# Side-chain swaps in a minibinder against a TetR-type protein

The target is an HTH TetR-type domain-containing protein from Gammaproteobacteria. Its site comprises short helices and loops near the N-terminus, facing an 87-residue minibinder.

Target sequence: MARKCNFDREEKLHQAMTLFWQKGYANTAISDLVDHLQINRFSLYNAFGDKQKLYYEALDRYLNLVSSPALKDLELESAAWPELKAFLQHFAALQREGNRGCFMQNALVEHADTDDEVLNKGHALFDHLLHLIARALNNAIQQGQIAAHLCADSLAPLVLTQMQGMRVLGKAQRHANLEQGLEALIRLIEGDFTGAKA

Starting binder: MSESELSRRVEEIIKALAEEIRERIEGVEDSDAIERIIREFIEKLQKYFKRLGVTDEEELERYKDLFDKLIDEVLEEVKEELERRRR

Co-folded model of the target and the binder:
Amino acid sequence: MARKCNFDREEKLHQAMTLFWQKGYANTAISDLVDHLQINRFSLYNAFGDKQKLYYEALDRYLNLVSSPALKDLELESAAWPELKAFLQHFAALQREGNRGCFMQNALVEHADTDDEVLNKGHALFDHLLHLIARALNNAIQQGQIAAHLCADSLAPLVLTQMQGMRVLGKAQRHANLEQGLEALIRLIEGDFTGAKA
Amino acid sequence: MSESELSRRVEEIIKALAEEIRERIEGVEDSDAIERIIREFIEKLQKYFKRLGVTDEEELERYKDLFDKLIDEVLEEVKEELERRRR
Repeated sequence: MARKCNFDREEKLHQAMTLFWQKGYANTAISDLVDHLQINRFSLYNAFGDKQKLYYEALDRYLNLVSSPALKDLELESAAWPELKAFLQHFAALQREGNRGCFMQNALVEHADTDDEVLNKGHALFDHLLHLIARALNNAIQQGQIAAHLCADSLAPLVLTQMQGMRVLGKAQRHANLEQGLEALIRLIEGDFTGAKA
Repeated sequence: MSESELSRRVEEIIKALAEEIRERIEGVEDSDAIERIIREFIEKLQKYFKRLGVTDEEELERYKDLFDKLIDEVLEEVKEELERRRR
């Protein structure tokens, strides 16, 4: 009879992802994983190898199950300003929910200068985000939704930077500040800041 | 070897390995280094299971849980010692 390791493995990986997301790598001991996953060390090592390998798989699971679905509307080639604006507003609203922040950002803050695997995963996510944001801005310019003088290649990194700041401010419970900052960014992009067309 | 004799021998090995872990990790503060040491002893115990012919899944799970419990006790004692030194 074939062992049911794959079914139990996915469930245990998800539980590990949740714990690492909450506590970080250094603050999650193997005994914490054993207790949380309800398996012994033998099963943990047999299934995943070691804590570091489990952590990498947990990050990949987060990117596939949390980050990728969050980007689905921006993945549409036709995505333009309405889609990007709605995405950013939803992103800001999510910062009021929970205190875990973004697992990938947390991992970068903890490890980027010491762990090339974590750094490379972060790079892949940020490169993808920059591509999607720039495409939506270019479409918005081409459709006359935002001013033709705007530069998508300059604005995309600004939007990405704003998103990372919103994560930090959300963790700090500074929700008004992150929301005010996003509102100001939206007004600058839309051209409403001057009020000249009143 | 009788089942009771085998069980007693395996449990003695488990207790001895847990004490050896305590000695090996004493004064070690790096949690990754401690994990590597513990993993060495887990692999060593698995080899003892094979050498002694321990094949019953229920017995294996019981021994694994016993070793895990003793490892946790050792780790807690070492953690308390390190916290005393930092105060």

Initially, binder helix 2 meets target I30, R41, F42 and Y45, while helix 3 meets target N40, R41 and F42. All structures and effects are computed, each effect coming from a predicted interface rather than a measurement. Swaps always refer to the binder, and each round modifies, and is compared with, the incumbent, the best design so far.

## Round 1

S31D/R39K/E43F, all in helix 2, scores above the starting design and becomes the incumbent. K39 retains arginine's contact with target Y45 and hydrogen bond to the G49 backbone, but loses the salt bridge to target D50. F43 grazes target Y45 and N46, where glutamate made no stable contact, and binder Q46 gains a hydrogen bond to target N46. Position 31 stays unengaged. No swap can be credited individually.

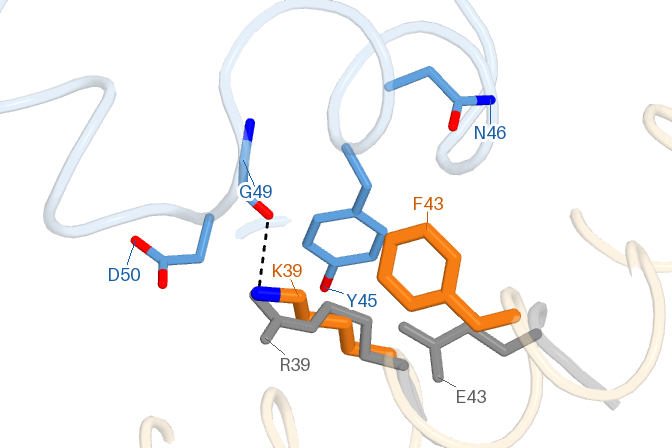
R39K/E43F beside target Y45, N46, G49 and D50, with old side chains gray, new ones orange and target residues blue. Only one of the repeated predictions is pictured each time, with dashes for its possible hydrogen bonds; some don't hold up in repeat predictions, and the text doesn't count them.

## Round 2

K39I/F43P/L75Q is predicted to be harmless but no improvement, so the incumbent stays. I39 lies against target Y45 and D50 without the G49 hydrogen bond, and P43 gives up phenylalanine's light contacts. In helix 3, Q75 hydrogen-bonds to target R41, which leucine only brushed. Gains and losses may cancel.

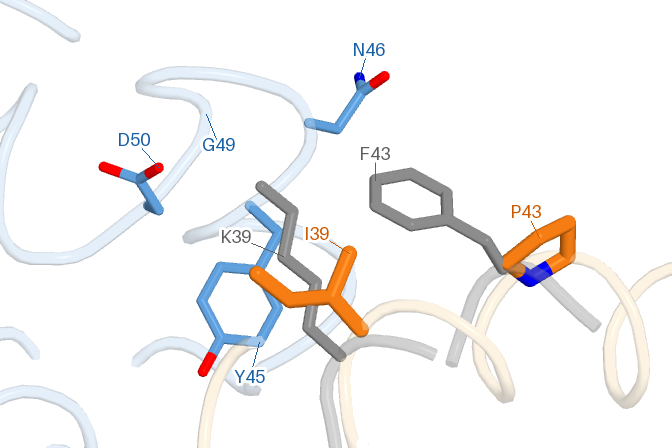
K39I/F43P with target Y45, N46, G49 and D50.

## Round 3

With I38T/F43I/I71D, predicted affinity decreases sharply. The model cannot place this variant reliably, so its contacts are unknown. Binder I71 previously rested against target R41, with I38 at that residue's edge. Making both polar may weaken this patch or the packing between the binder's helices.

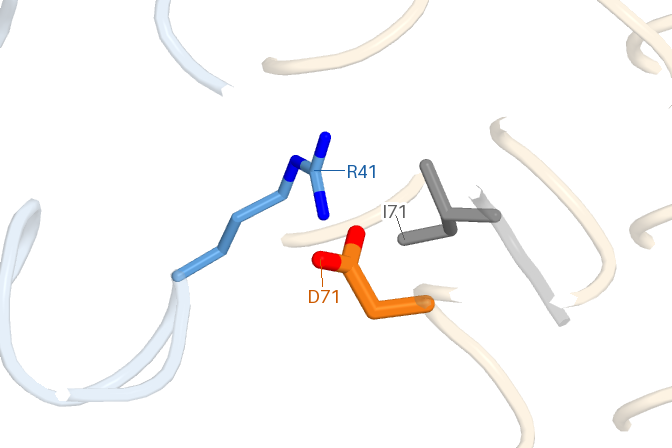
I71D near target R41, with the variant overlaid on the earlier design's pose.

## Round 4

E35W/L45W/K64I is a poorer predicted binder than the incumbent. W35 spreads across target I30, L33, L44, Y45, D50 and K51, but lacks glutamate's hydrogen bond to the K51 backbone. W45 and I64 still meet target F42. Binder K39 and E61 lose their hydrogen bonds to target G49 and N40, suggesting that added bulk does not compensate for polar contacts.

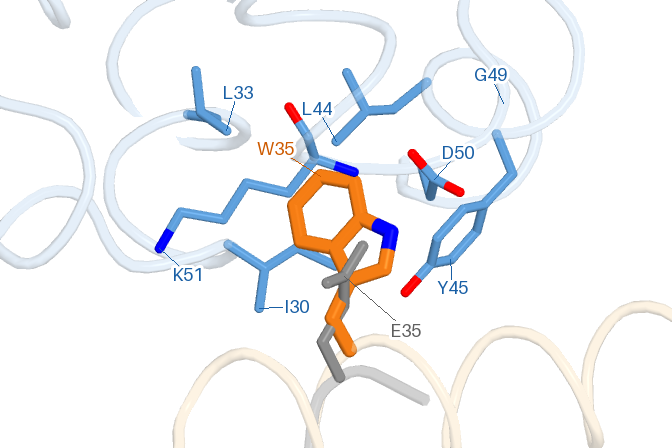
E35W among target I30, L33, L44, Y45, G49, D50 and K51.

## Round 5

I38A/K64M/I71M is strongly disfavored by the calculation. M64 and M71 preserve the contacts with target F42 and R41, respectively, while A38 no longer reaches R41. Binder E35 shifts toward target R41, and binder L45 leaves target F42. These modest changes do not readily explain so large a decline.

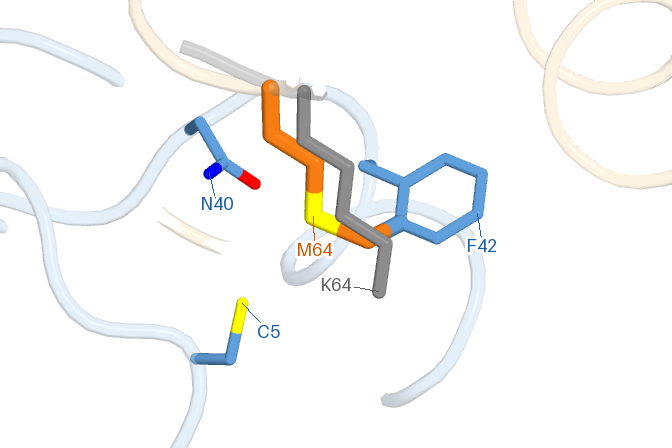
K64M with target C5, N40 and F42.

## Round 6

F43M/E57F/F67E scores far below the incumbent. M43 lies against target Y45, and position 57 in helix 3 moves from target K4 to C5. E67 only skims target F42, where phenylalanine was well seated. Replacing an aromatic partner with a charge is a plausible cause, although it is not isolated.

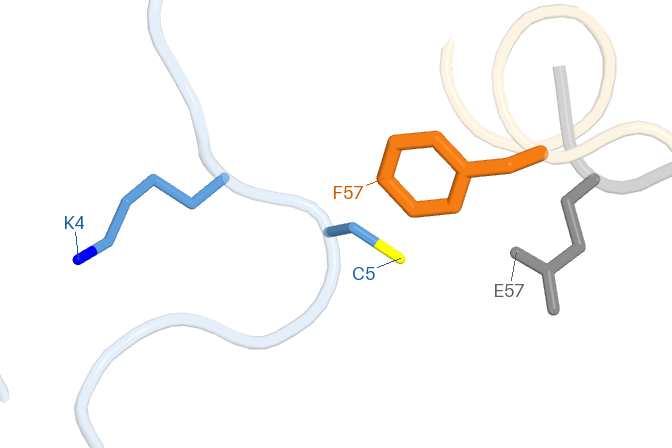
E57F beside target K4 and C5.

## Round 7

Q46R/E61R/F67L is predicted to be very harmful. The binder adopts a different pose, in which R46 and L67 have no stable partners, whereas Q46 and F67 both met target F42. R61 lies against target A26 and N27 instead of hydrogen-bonding to N40. Losing the grip around target F42 may permit this rearrangement.

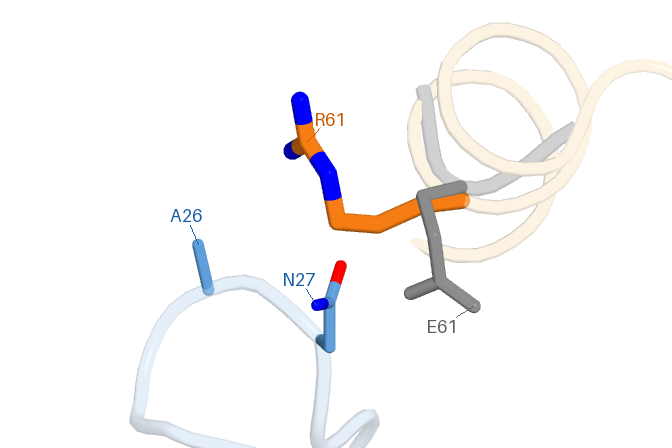
E61R near target A26 and N27, with the old binder overlaid on the new pose.

## Round 8

Predicted affinity decreases with L45F/E61Y/D68E. F45 still meets target F42, and E68 reproduces aspartate's salt bridge and backbone hydrogen bond with target R41. Y61 turns toward target R3 and C5. Both it and binder D65 lose their hydrogen bonds to target N40, which may account for the decline.

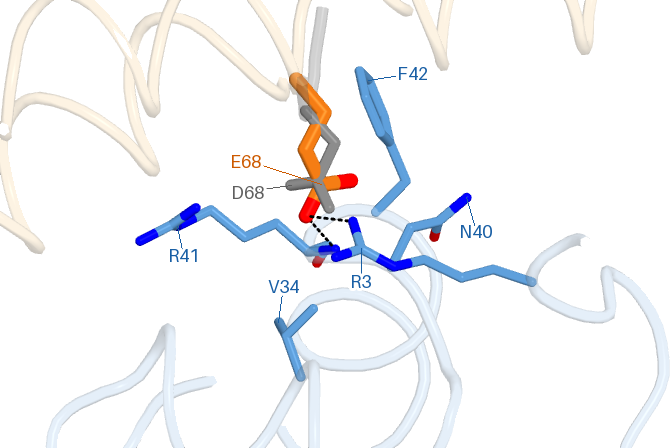
D68E with target R3, V34, N40, R41 and F42.

## Round 9

D31F/K39L/K64L is a much poorer predicted binder. F31 finds no steady partner, L64 touches target N40 as well as F42, and the pose shifts. L39 retains target Y45 but cannot offer lysine's side-chain hydrogen bond to G49. That bond also vanished in round 2 without a net penalty, so its loss is an incomplete explanation.

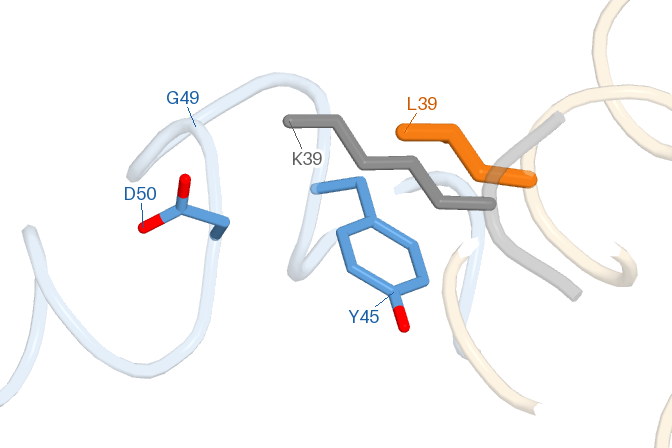
K39L beside target Y45, G49 and D50.

## Round 10

The calculation strongly disfavors E35K/L45F/K64R and yields no dependable binding geometry. In the incumbent, L45 and K64 flank target F42, while E35 contacts target I30, Y45 and K51. Reversing the charge at position 35 could introduce repulsion from target K51 and R41.

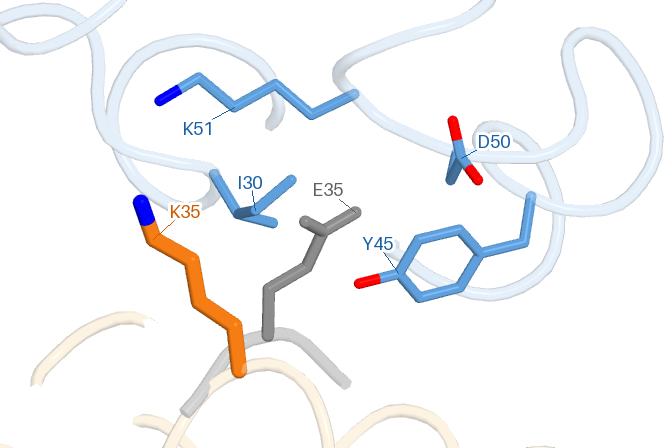
E35K with target I30, Y45, D50 and K51.

## Round 11

K39N/E58Q/D65F scores below the incumbent. N39 maintains lysine's contacts with target Y45 and G49. In helix 3, Q58 loses the salt bridge to target R3, and F65 loses the hydrogen bond to target N40. Removing these acidic partners seems the likelier cost.

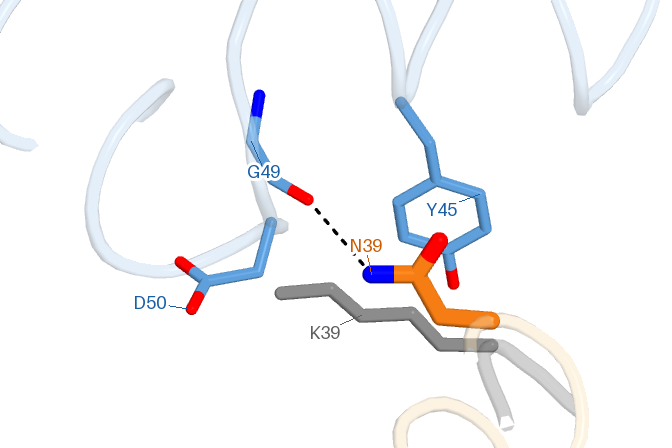
K39N beside target Y45, G49 and D50.

## Round 12

I42T/L45Q/E61G is predicted to be harmful, and the pose changes. Binder I42 had spanned target R41, F42 and Y45, but T42 only brushes target S31. Q45 leaves target F42, and G61 trades the bond to target N40 for a faint contact with A26. The polar replacements in helix 2 probably suit the aromatic surface poorly.

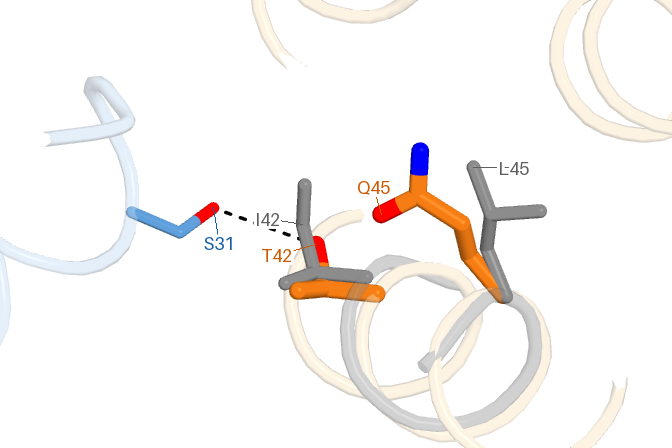
I42T/L45Q with target S31, with the old binder overlaid on the new pose.

## Round 13

For E35Y/D68E/I71E, predicted affinity decreases substantially. Y35 contacts target I30, R41 and Y45 but no longer K51. The salt bridge to target R41 passes from position 68 to E71, and binder D65 loses its bond to target N40. The new ion pair apparently cannot offset these losses and the removal of nonpolar I71.

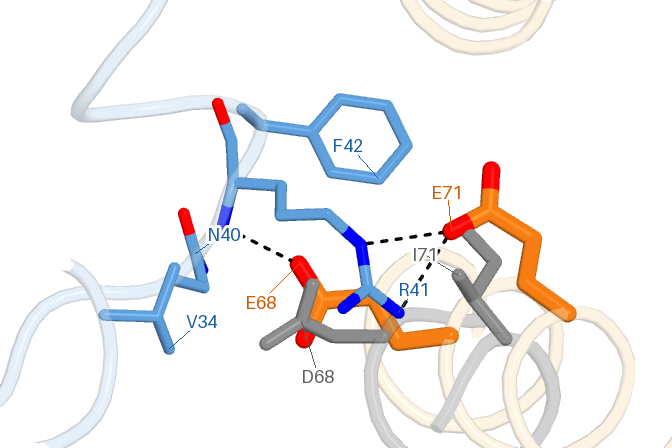
D68E/I71E with target V34, N40, R41 and F42.

## Round 14

L60F/E61Q/K64M, all in helix 3, is favored by the calculation and becomes the incumbent. F60 reaches target F42, which leucine did not, while M64 maintains contact with the same ring. Q61 preserves the hydrogen bond to target N40. Binder E35 exchanges its bond to the target K51 backbone for a salt bridge with R41 and hydrogen bonds with Y45.

Fuller nonpolar coverage of target F42 may explain the gain. However, K64M and a similar E35 shift also occurred in round 5, so neither guarantees improvement.

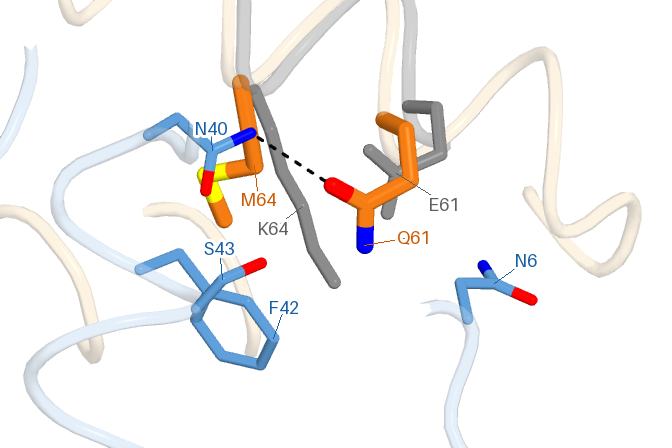
E61Q/K64M with target N6, N40, F42 and S43.

## Round 15

D32L/E35K/F43P scores far below the new incumbent, and its placement is too uncertain to assign contacts. The swaps remove D32's hydrogen bond to target Y25, E35's salt bridge to target R41, and F43's contacts with target F42 and Y45. F43P was tolerated in round 2, whereas both E35K variants lack a reliable pose, casting suspicion on the charge reversal.

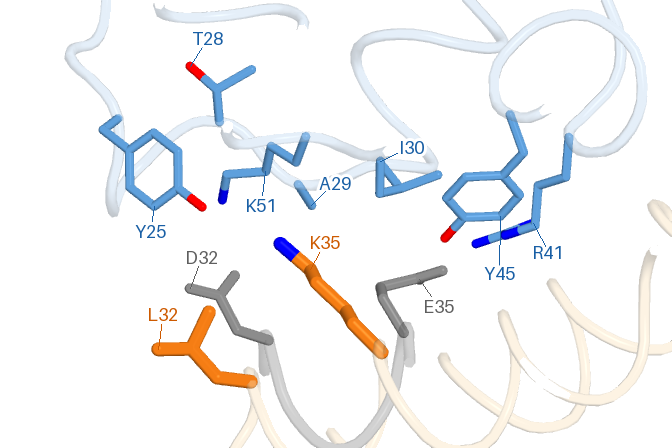
E35K/D32L with target Y25, T28, A29, I30, R41, Y45 and K51, with the variant overlaid on the earlier design's pose.

## Final design and target preferences

The best design comes from round 14 and carries S31D/R39K/E43F/L60F/E61Q/K64M. It scores far above the start, with a confidently predicted interface.

Final binder: MSESELSRRVEEIIKALAEEIRERIEGVEDDDAIERIIKEFIFKLQKYFKRLGVTDEEEFQRYMDLFDKLIDEVLEEVKEELERRRR

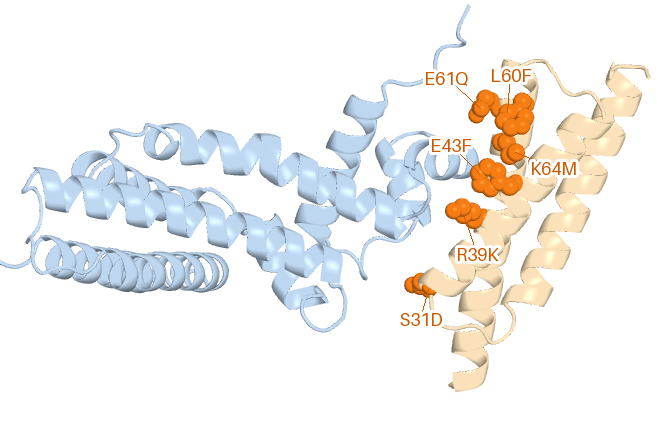
The final complex, with the target pale blue, the binder pale orange and side chains that differ from the start as orange spheres.

The predictions favor a largely nonpolar cradle for target F42, formed by binder I42, F43, F60 and M64, together with Q46. Around target R41, they favor acidic E35, D68 and D72 beside nonpolar I71. Target N40 suits hydrogen-bonding side chains at binder positions 61 and 65. Along helix 2, binder D32 bonds to target Y25, and K39 links target Y45 and G49, although position 39 tolerates isoleucine in one combination.

The calculations argue against lysine or large aromatics at binder position 35, polar replacements at 42 and 45, and losing both hydrogen bonds to target N40. Every variant replacing binder I38, F67 or I71 is strongly disfavored. Because swaps always come in groups, these preferences remain inferences.